# Designing a nanobody against a Planifilum DNA repair methyltransferase

The target is methylated-DNA--[protein]-cysteine S-methyltransferase from Planifilum.

Target sequence: MKKLYLATYEWEGGICLASDGKTLQAAGFDPDRVVSRLRKHFPRCRIEWNPAKLETVLRQLEEYLQGERKAFDVPVHLRGTRFQLRVWNEIRKIPYGQTETYGNIAKALGDVRLSRAVGRAVGTNPVPLIIPCHRVVGTRDRLGGYLGGPAVKKRLLELEGVGSL

Starting nanobody, numbered sequentially along the chain: QVQLVESGGGLVQPGGSLRLSCAASGINISMRAVGWYRQAPGKQRELVARSIAGGLQDYADSVKGRFTISRDNDKSTVYLQMNSLKPEDTAVYYCNISSPKVRNLDEGDSWGQGTQVTVSS

Computed backbone of the complex, before any changes:
């Protein structure tokens, strides 16, 4: 029986986080989707409300949202296809306050023609914020999609000092 | 300026029912763990039921099958339906809404003033 711990943080409609006590397993802006992801990977898991078990990531999240932290230092367990993992690892390289295009991520993976597949993989990010998919944007000042919606994406970019998009 | 106001307590015979309500103002409860705790004289406050985001609920073993927690996020209201009440359910019942932050000088949770539930033997 896998035991998982859930907590939420109040910011722009809320952020939901889940951990196994050692690594962050999921994050998102919709608790139903976070719980659904946990049950997909751990069908018989027991999910317990326990913010104390998420103290490290909650503290870092608060620091980040207040403009005091620019990078997360939390253990994360990622599950996905080989391609998804490559995309998410490229996204991790995007520095605070900077953005990258879907095409440039595809080019970094060896083929600029992968940009649509990159976009799909970006949208499956299991731990937004920690893997900063809000920093991936479209060309020609297009914001692009985001798991938390366009208002949250814009708010995160503004927090990081990214100008208009 | 979070304020929690409980209602619905009272005196009831064993086997009876009560429905507690907690109206929250100044707070959005949609992403919060919300719940009911109780404290009998001379005992520590204990969790009775909790509703958390994602459709998850926790119940104390002593109330499972008899009590049901629910919430209306649009009205910022939390309910506790208490059926098959027993004398040992006699306590002051407190509404609780969790803090969104782990580190807070004031603990962070919001608590109501309490409503008395008395089940006469």
């Amino acid at each position: 029986m896998k035991k998982l711990y859930l907590a939420t943080y109040e910011w722009e409609g809320g952020i939901c986080l889940a951990s196994d006590g050692k690594t962050l397993q999921a994050a998102g802006f919709d608790p139903d989707r976070v719980v659904s992801r946990l049950r997909k990977h751990f069908p018989r898991c027991r999910i317990e409300w326990n913010p104390a078990k998420l103290e490290t990531v909650l503290r870092q999240l608060e620091e980040y949202l207040q403009g005091e932290r620019k990078a997360f230092d939390v253990p994360v367990h990622l599950r996905g296809t080989r391609f998804q993992l490559r995309v998410w690892n490229e996204i991790r390289k995007i520095p605070y306050g900077q953005t990258e295009t879907y095409g440039n991520i595809a080019k970094a993976l060896g083929d600029v023609r992968l940009s649509r597949a990159v976009g799909r993989a970006v949208g499956t990010n299991p731990v937004p914020l920690i893997i900063p998919c809000h920093r991936v944007v479209g060309t020609r000042d297009r914001l692009g999609g985001y798991l938390g919606g366009p208002a949250v994406k814009k708010r995160l970019l503004e927090l990081e000092g990214v100008g208009s998009l | 300026q979070v304020q929690l106001v409980e209602s619905g307590g009272g005196l009831v015979q064993p086997g009876g029912s009560l429905r507690l309500s907690c109206a929250a103002s100044g707070i959005n409860i949609s992403m919060r763990a919300v719940g009911w705790y109780r404290q009998a004289p001379g005992k520590q406050r204990e969790l009775v039921a909790r509703s958390i985001a994602g459709g998850l609920q926790d119940y104390a073993d002593s109330v499972k099958g008899r009590f049901t927690i629910s919430r209306d996020n649009d009205k910022s209201t939390v309910y506790l339906q208490m059926n098959s009440l027993k004398p040992e359910d006699t306590a002051v019942y407190y509404c609780n809404i969790s803090s969104p932050k782990v580190r807070n000088l004031d603990e962070g949770d919001s608590w109501g003033q309490g409503t008395q539930v008395t089940v006469s033997s």

Every structure and outcome here is computed, with no affinity measurement behind it.

## 1. Positions 55, 56 and 103

What happens when the binder takes G to H at position 55 and L to P at position 56, both in CDR2, with R to K at position 103 in CDR3?

The mutant comes out far behind in the prediction, and the starting design remains the incumbent, the best so far. In that design, binder L56 rests against target V35 and I47, while G55 and R103 only graze target D32 and E62, respectively. The mutant cannot be placed reliably on the target. Proline may both remove a hydrophobic contact and distort the backbone, but the three changes share the blame.

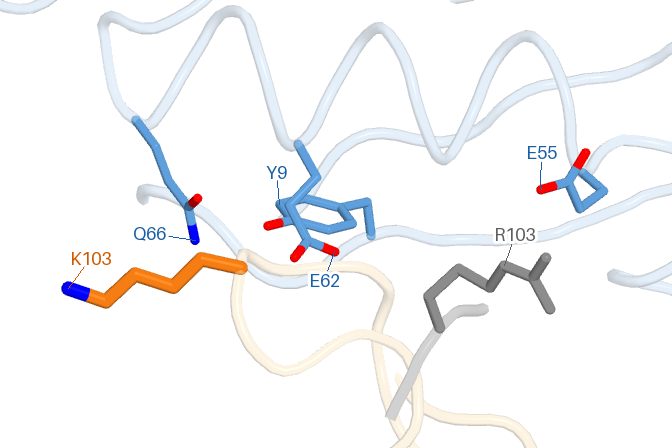
R to K at position 103 is laid onto the earlier design's pose, with the old side chain gray, the new one orange, and target Y9, E55, E62 and Q66 blue. Throughout, dashed lines are the polar contacts of just the one model drawn; the discussion ignores those that don't recur across predictions.

## 2. Position 102

Does V to I at position 102, in CDR3, make a difference?

The prediction puts the two about level, so the incumbent stays. Binder V102 lies against target L58, and isoleucine keeps that contact while also reaching target E55. Touching more of the target does not automatically improve a design.

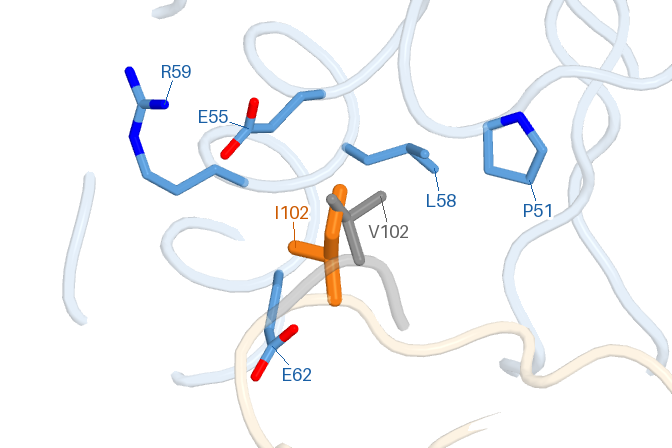
V to I at position 102 is shown with target P51, E55, L58, R59 and E62.

## 3. Position 98

How does S to V at position 98, also in CDR3, fare?

This change is expected to hurt and is dropped. The binder's serine sits against target W49, whereas the mutant has no dependable pose. Valine might seem a natural partner for tryptophan, but its branched side chain may be too bulky here.

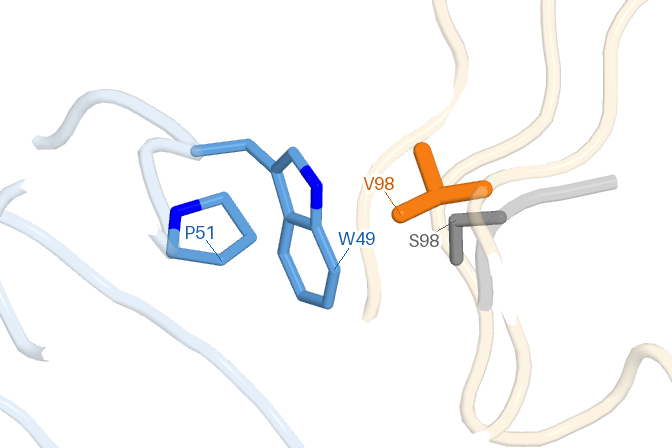
S to V at position 98 appears beside target W49 and P51.

## 4. Positions 33, 52 and 55

What comes of A to P at position 33 in CDR1, joined by I to V at position 52 and G to L at position 55 in CDR2?

The mutant comes out ahead in the prediction and becomes the incumbent, carrying all three changes. Binder positions 33 and 52 contact target W49 both before and after. Where glycine only brushed target D32, L55 now presses against it and makes backbone hydrogen bonds to target D32 and R39.

Elsewhere, binder G54 gains a backbone hydrogen bond to target D32, and binder R32 settles against target E10, while binder R50 and S98 leave target W49. A better seated CDR2 is a plausible explanation, though no single change can claim the gain.

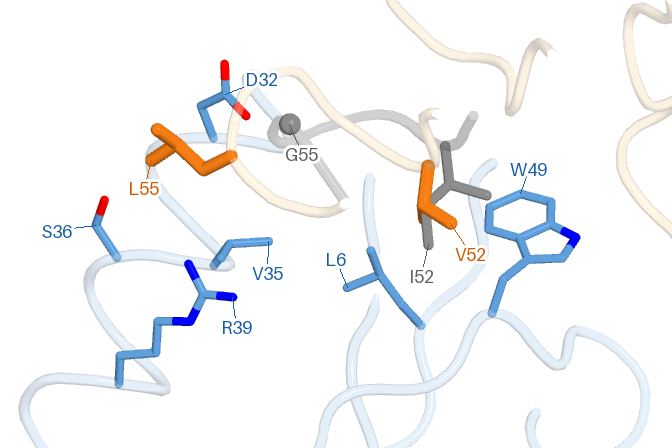
G to L at position 55 and I to V at position 52 are shown with target L6, D32, V35, S36, R39 and W49.

## 5. Positions 32, 56 and 100

What about one change in each CDR: R to K at position 32, L to F at position 56 and P to D at position 100?

Together they are expected to hurt badly, and none is kept. In the incumbent, R32 forms a salt bridge with target E10, P100 lies against the same glutamate, and L56 meets target I47. No trustworthy pose emerges for the mutant. Aspartate could repel E10, phenylalanine could crowd I47, and lysine could replace arginine poorly, but this mutant cannot separate those possibilities.

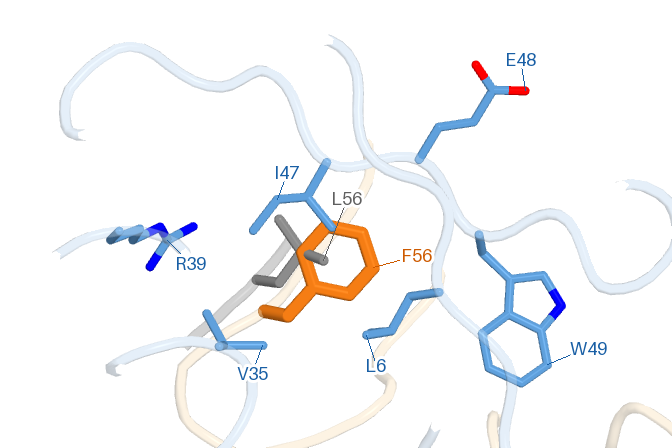
L to F at position 56 is drawn among target L6, V35, R39, I47, E48 and W49.

## 6. Position 100

Where does P to L at position 100 leave the design?

It ends up roughly even in the prediction, and proline stays. Leucine keeps the contact with target E10 and adds one with target W49. Farther along CDR3, binder R103 meets target R59 while binder V102 loses target L58, so gains and losses may cancel. The proline ring itself seems dispensable.

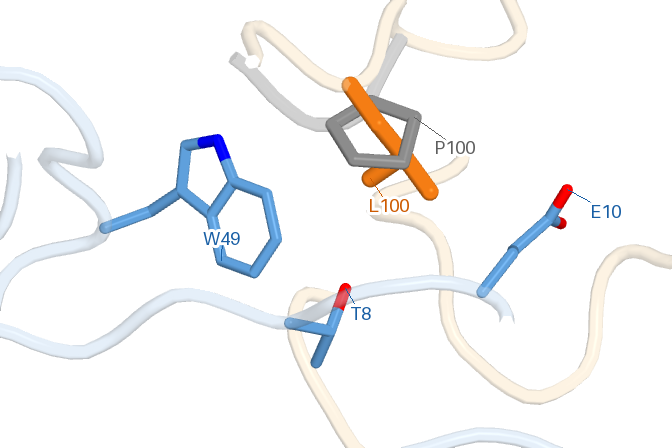
P to L at position 100 is shown near target T8, E10 and W49.

## 7. Positions 32, 55 and 100

How does the binder respond to R to V at position 32, L to D at position 55 and P to G at position 100?

It falls far behind in the prediction, leaving the incumbent in place. Binder V32 gives up the salt bridge to target E10 and finds no lasting partner. Binder D55 forms a salt bridge with target R39, but loses the backbone hydrogen bonds and the packing on target D32. Binder G100 leaves E10 and only skims target T8, Y9 and L58, and binder M31 stops packing against T8. The new charge pair apparently cannot offset these losses, whichever change matters most.

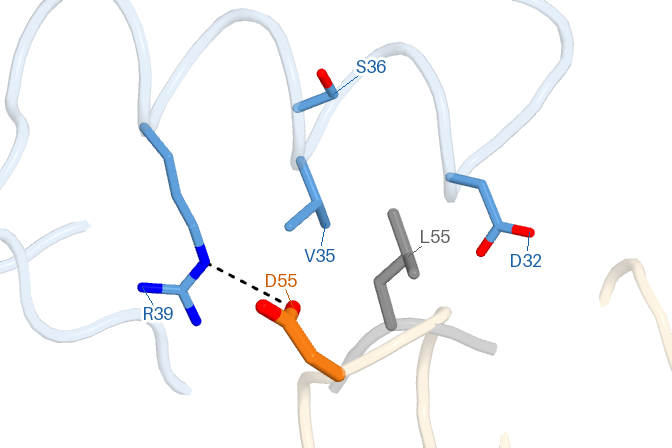
L to D at position 55 appears with target D32, V35, S36 and R39.

## 8. Position 52

What does V to I at position 52, restoring the starting residue, do?

It is expected to help, and this mutant becomes the incumbent. Both residues lie against target W49, and isoleucine's extra carbon may fill the space beside the ring better. In CDR3, binder R103 also gains a salt bridge to target E63, while binder V102 loses target L58. The earlier trio of changes therefore probably advanced despite its valine.

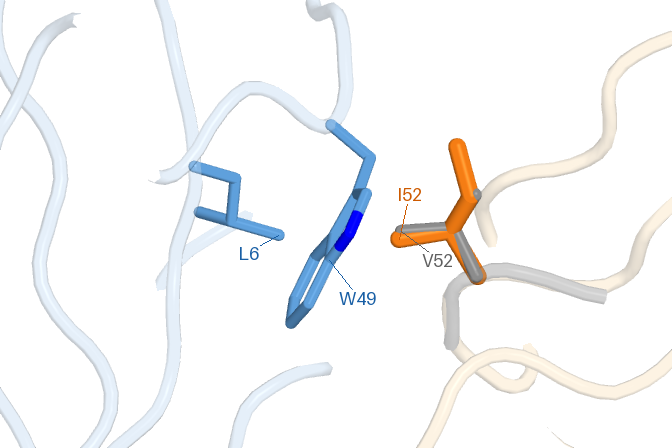
V to I at position 52 is shown beside target L6 and W49.

## 9. Position 31

What follows from M to G at position 31, in CDR1?

The prediction places this mutant far behind, so methionine stays. Binder M31 makes a backbone hydrogen bond to target T8 and nestles among target T8, G14, I15, C16 and P31. Glycine retains only a faint touch on T8. New contacts from binder R50 to target W49 and binder A53 to target P31 do not compensate. The long, flexible, nonpolar methionine appears to act as an anchor.

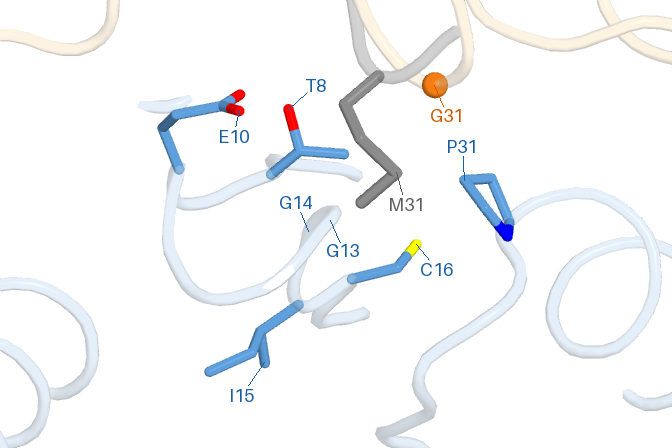
M to G at position 31 is drawn with target T8, E10, G13, G14, I15, C16 and P31.

## 10. Position 53

Does A to S at position 53, in CDR2, shift the balance?

It is expected to make little difference and is not adopted. Alanine only grazes target P31 and D32, while serine sits against P31 and hydrogen bonds to D32. Binder V102 regains target L58, and binder R103 loses its salt bridge to target E63. The new hydrogen bond may merely repay the cost of taking the hydroxyl out of water.

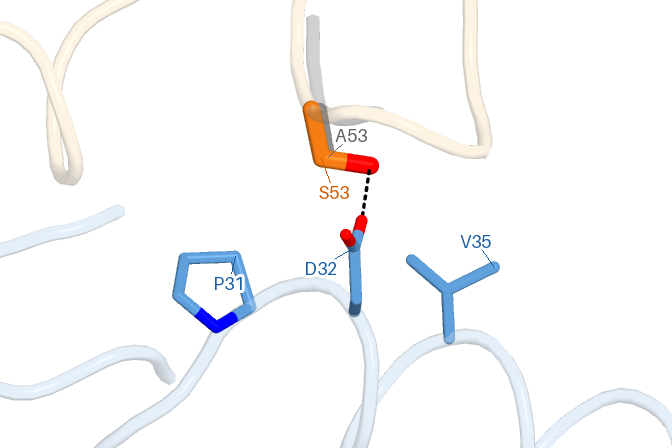
A to S at position 53 is shown with target P31, D32 and V35.

## 11. Positions 31, 53 and 98

What if M to G at position 31 and A to S at position 53 come together with S to K at position 98?

The combination lands far behind in the prediction and is discarded. Binder G31 again loses methionine's hold, just skimming target T8 and P31. Binder S53 repeats its hydrogen bond to target D32, and K98 brushes target W49 where serine had no stable contact. Since the glycine alone was very costly, it probably explains much of this result, and the other changes do not rescue it.

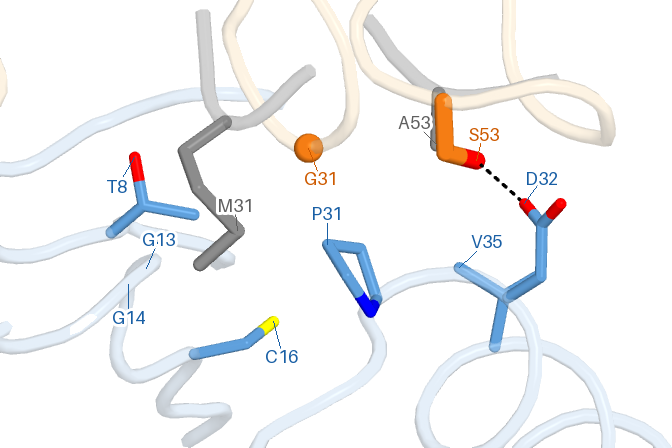
M to G at position 31 and A to S at position 53 appear with target T8, G13, G14, C16, P31, D32 and V35.

## 12. Position 101

How does K to P at position 101, in CDR3, turn out?

This mutant comes out ahead in the prediction and takes over as incumbent. Lysine hardly reached target P51, whereas proline rests against it. Binder M31 also trades target I15 for G13. A compact nonpolar ring suits a proline on the target's surface, and it may also stiffen CDR3 in a useful shape.

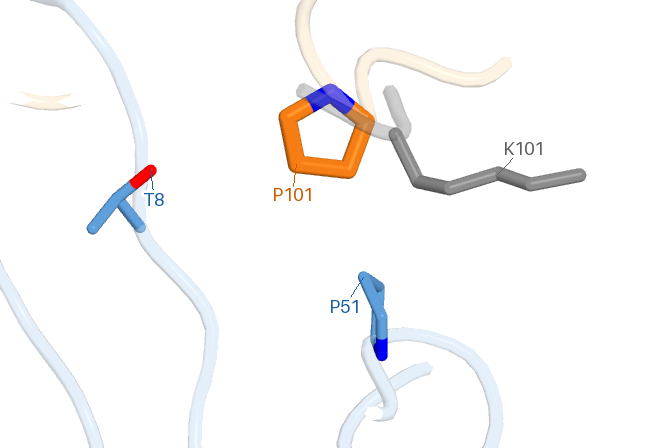
K to P at position 101 is shown near target T8 and P51.

## 13. Position 52

With binder P101 in place, what is the effect of I to V at position 52?

The change is expected to hurt, so isoleucine is retained. Both side chains meet target W49, and the contacts alone do not explain the gap. Still, the comparison now favors isoleucine in both directions, consistent with valine being a little too small.

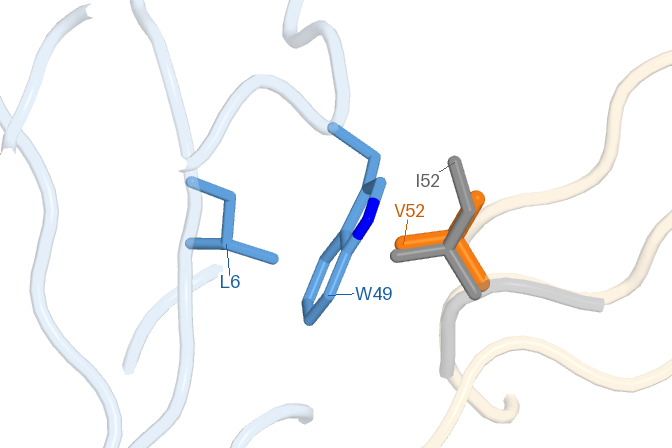
I to V at position 52 is drawn beside target L6 and W49.

## 14. Position 53

What does A to N at position 53 bring?

It puts the mutant far behind in the prediction, and alanine stays. In this incumbent, A53 lies against target P31, but with asparagine the binder finds no convincing placement. Serine was tolerated here, so size seems a likelier problem than polarity alone.

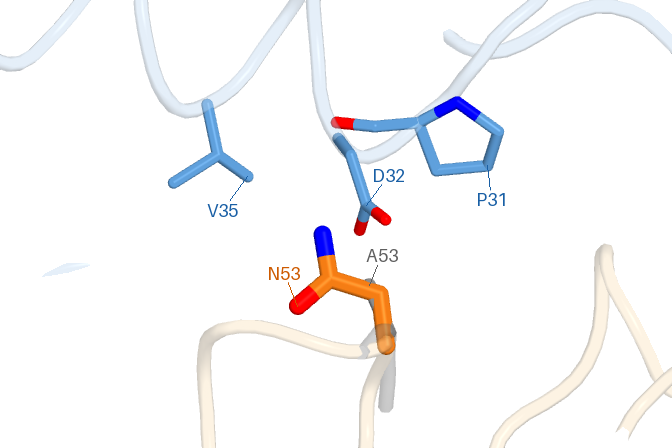
A to N at position 53 appears with target P31, D32 and V35.

## 15. Position 30

How does the design take S to G at position 30, in CDR1?

This is expected to hurt greatly, and the incumbent stands. Serine only grazes target G13 and P31, and glycine has no persistent contact. The larger losses are next door: binder M31 loses target E10 and G13, and binder R32 stops packing against E10. Glycine's flexibility may loosen the loop that positions these residues.

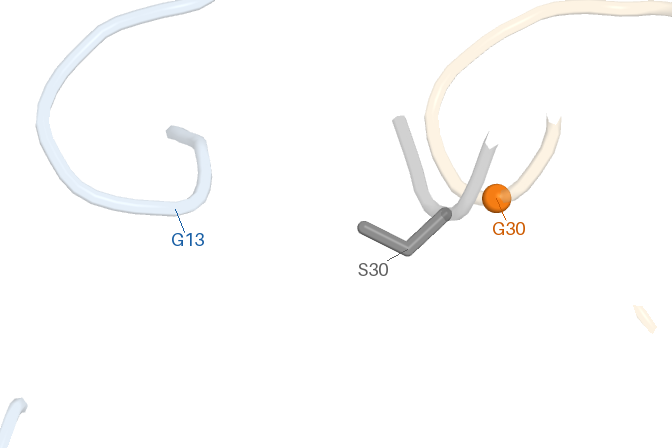
S to G at position 30 is shown with target G13.

## 16. Position 52

What results from I to L at position 52?

The leucine mutant comes out far behind in the prediction and is set aside. It still contacts target W49, so no lost partner accounts for the drop. The two residues are isomers, which points to shape. Isoleucine and valine both branch next to the backbone, while leucine branches farther out and may fit the tryptophan less well.

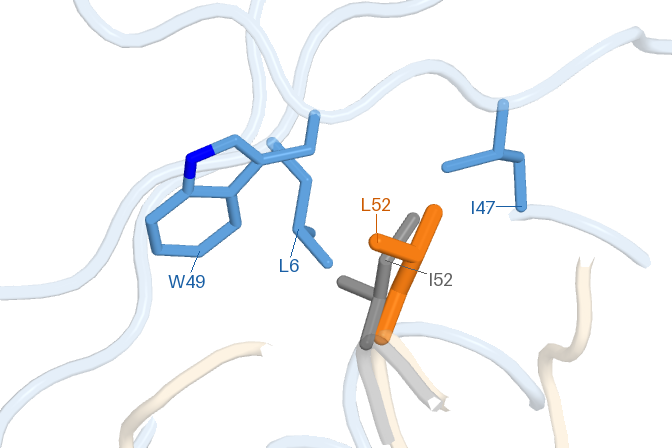
I to L at position 52 is drawn with target L6, I47 and W49.

## 17. Position 32

How does R to K at position 32 fare on its own?

It is expected to hurt severely, so arginine stays. Lysine preserves the salt bridge to target E10 but no longer packs against it. Binder M31 also loses target E10 and G13, while picking up I15. Charge alone seems insufficient, and arginine's broad, flat guanidinium group may help seat this part of CDR1.

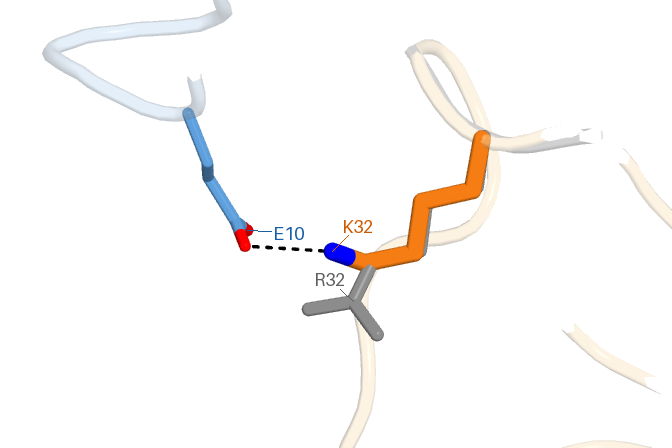
R to K at position 32 is shown beside target E10.

## The resulting design

The best design overall is mutant 12, which comes out far ahead of the start in the prediction. It carries A to P at position 33, G to L at position 55 and K to P at position 101, and its interface is modelled with confidence.

Final sequence: QVQLVESGGGLVQPGGSLRLSCAASGINISMRPVGWYRQAPGKQRELVARSIAGLLQDYADSVKGRFTISRDNDKSTVYLQMNSLKPEDTAVYYCNISSPPVRNLDEGDSWGQGTQVTVSS

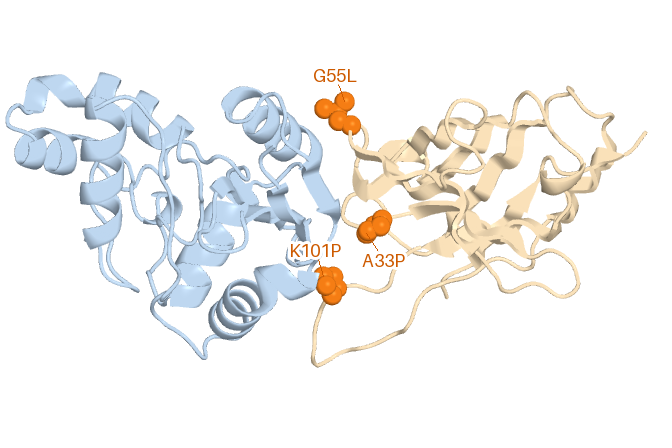
The whole final complex is shown with the target pale blue, the binder pale orange, and side chains that differ from the start as orange spheres.

## What this target wants from a binder

In CDR1, the predictions favor methionine at position 31, spread over target T8, E10, G13, G14 and P31, and arginine at position 32, both pairing with and packing against target E10. Serine at position 30 appears to support them.

Target W49 is met by binder P33 and I52, with isoleucine preferred over valine and strongly over leucine. The rest of CDR2 does best with a small residue at 53, backbone hydrogen bonds from G54 to target D32 and from L55 to target D32 and R39, and L56 against target V35 and I47. Binder P33 and L55 arrived together and L56 was never changed alone, so their separate contributions remain uncertain.

In CDR3, the predictions favor proline at 101 against target P51, and tolerate leucine at 100 or isoleucine at 102. Across the binder, they argue against glycine at 30 or 31, lysine at 32, asparagine at 53 and valine at 98. Close fit and a well supported loop appear to matter more here than adding a contact or simply preserving a charge.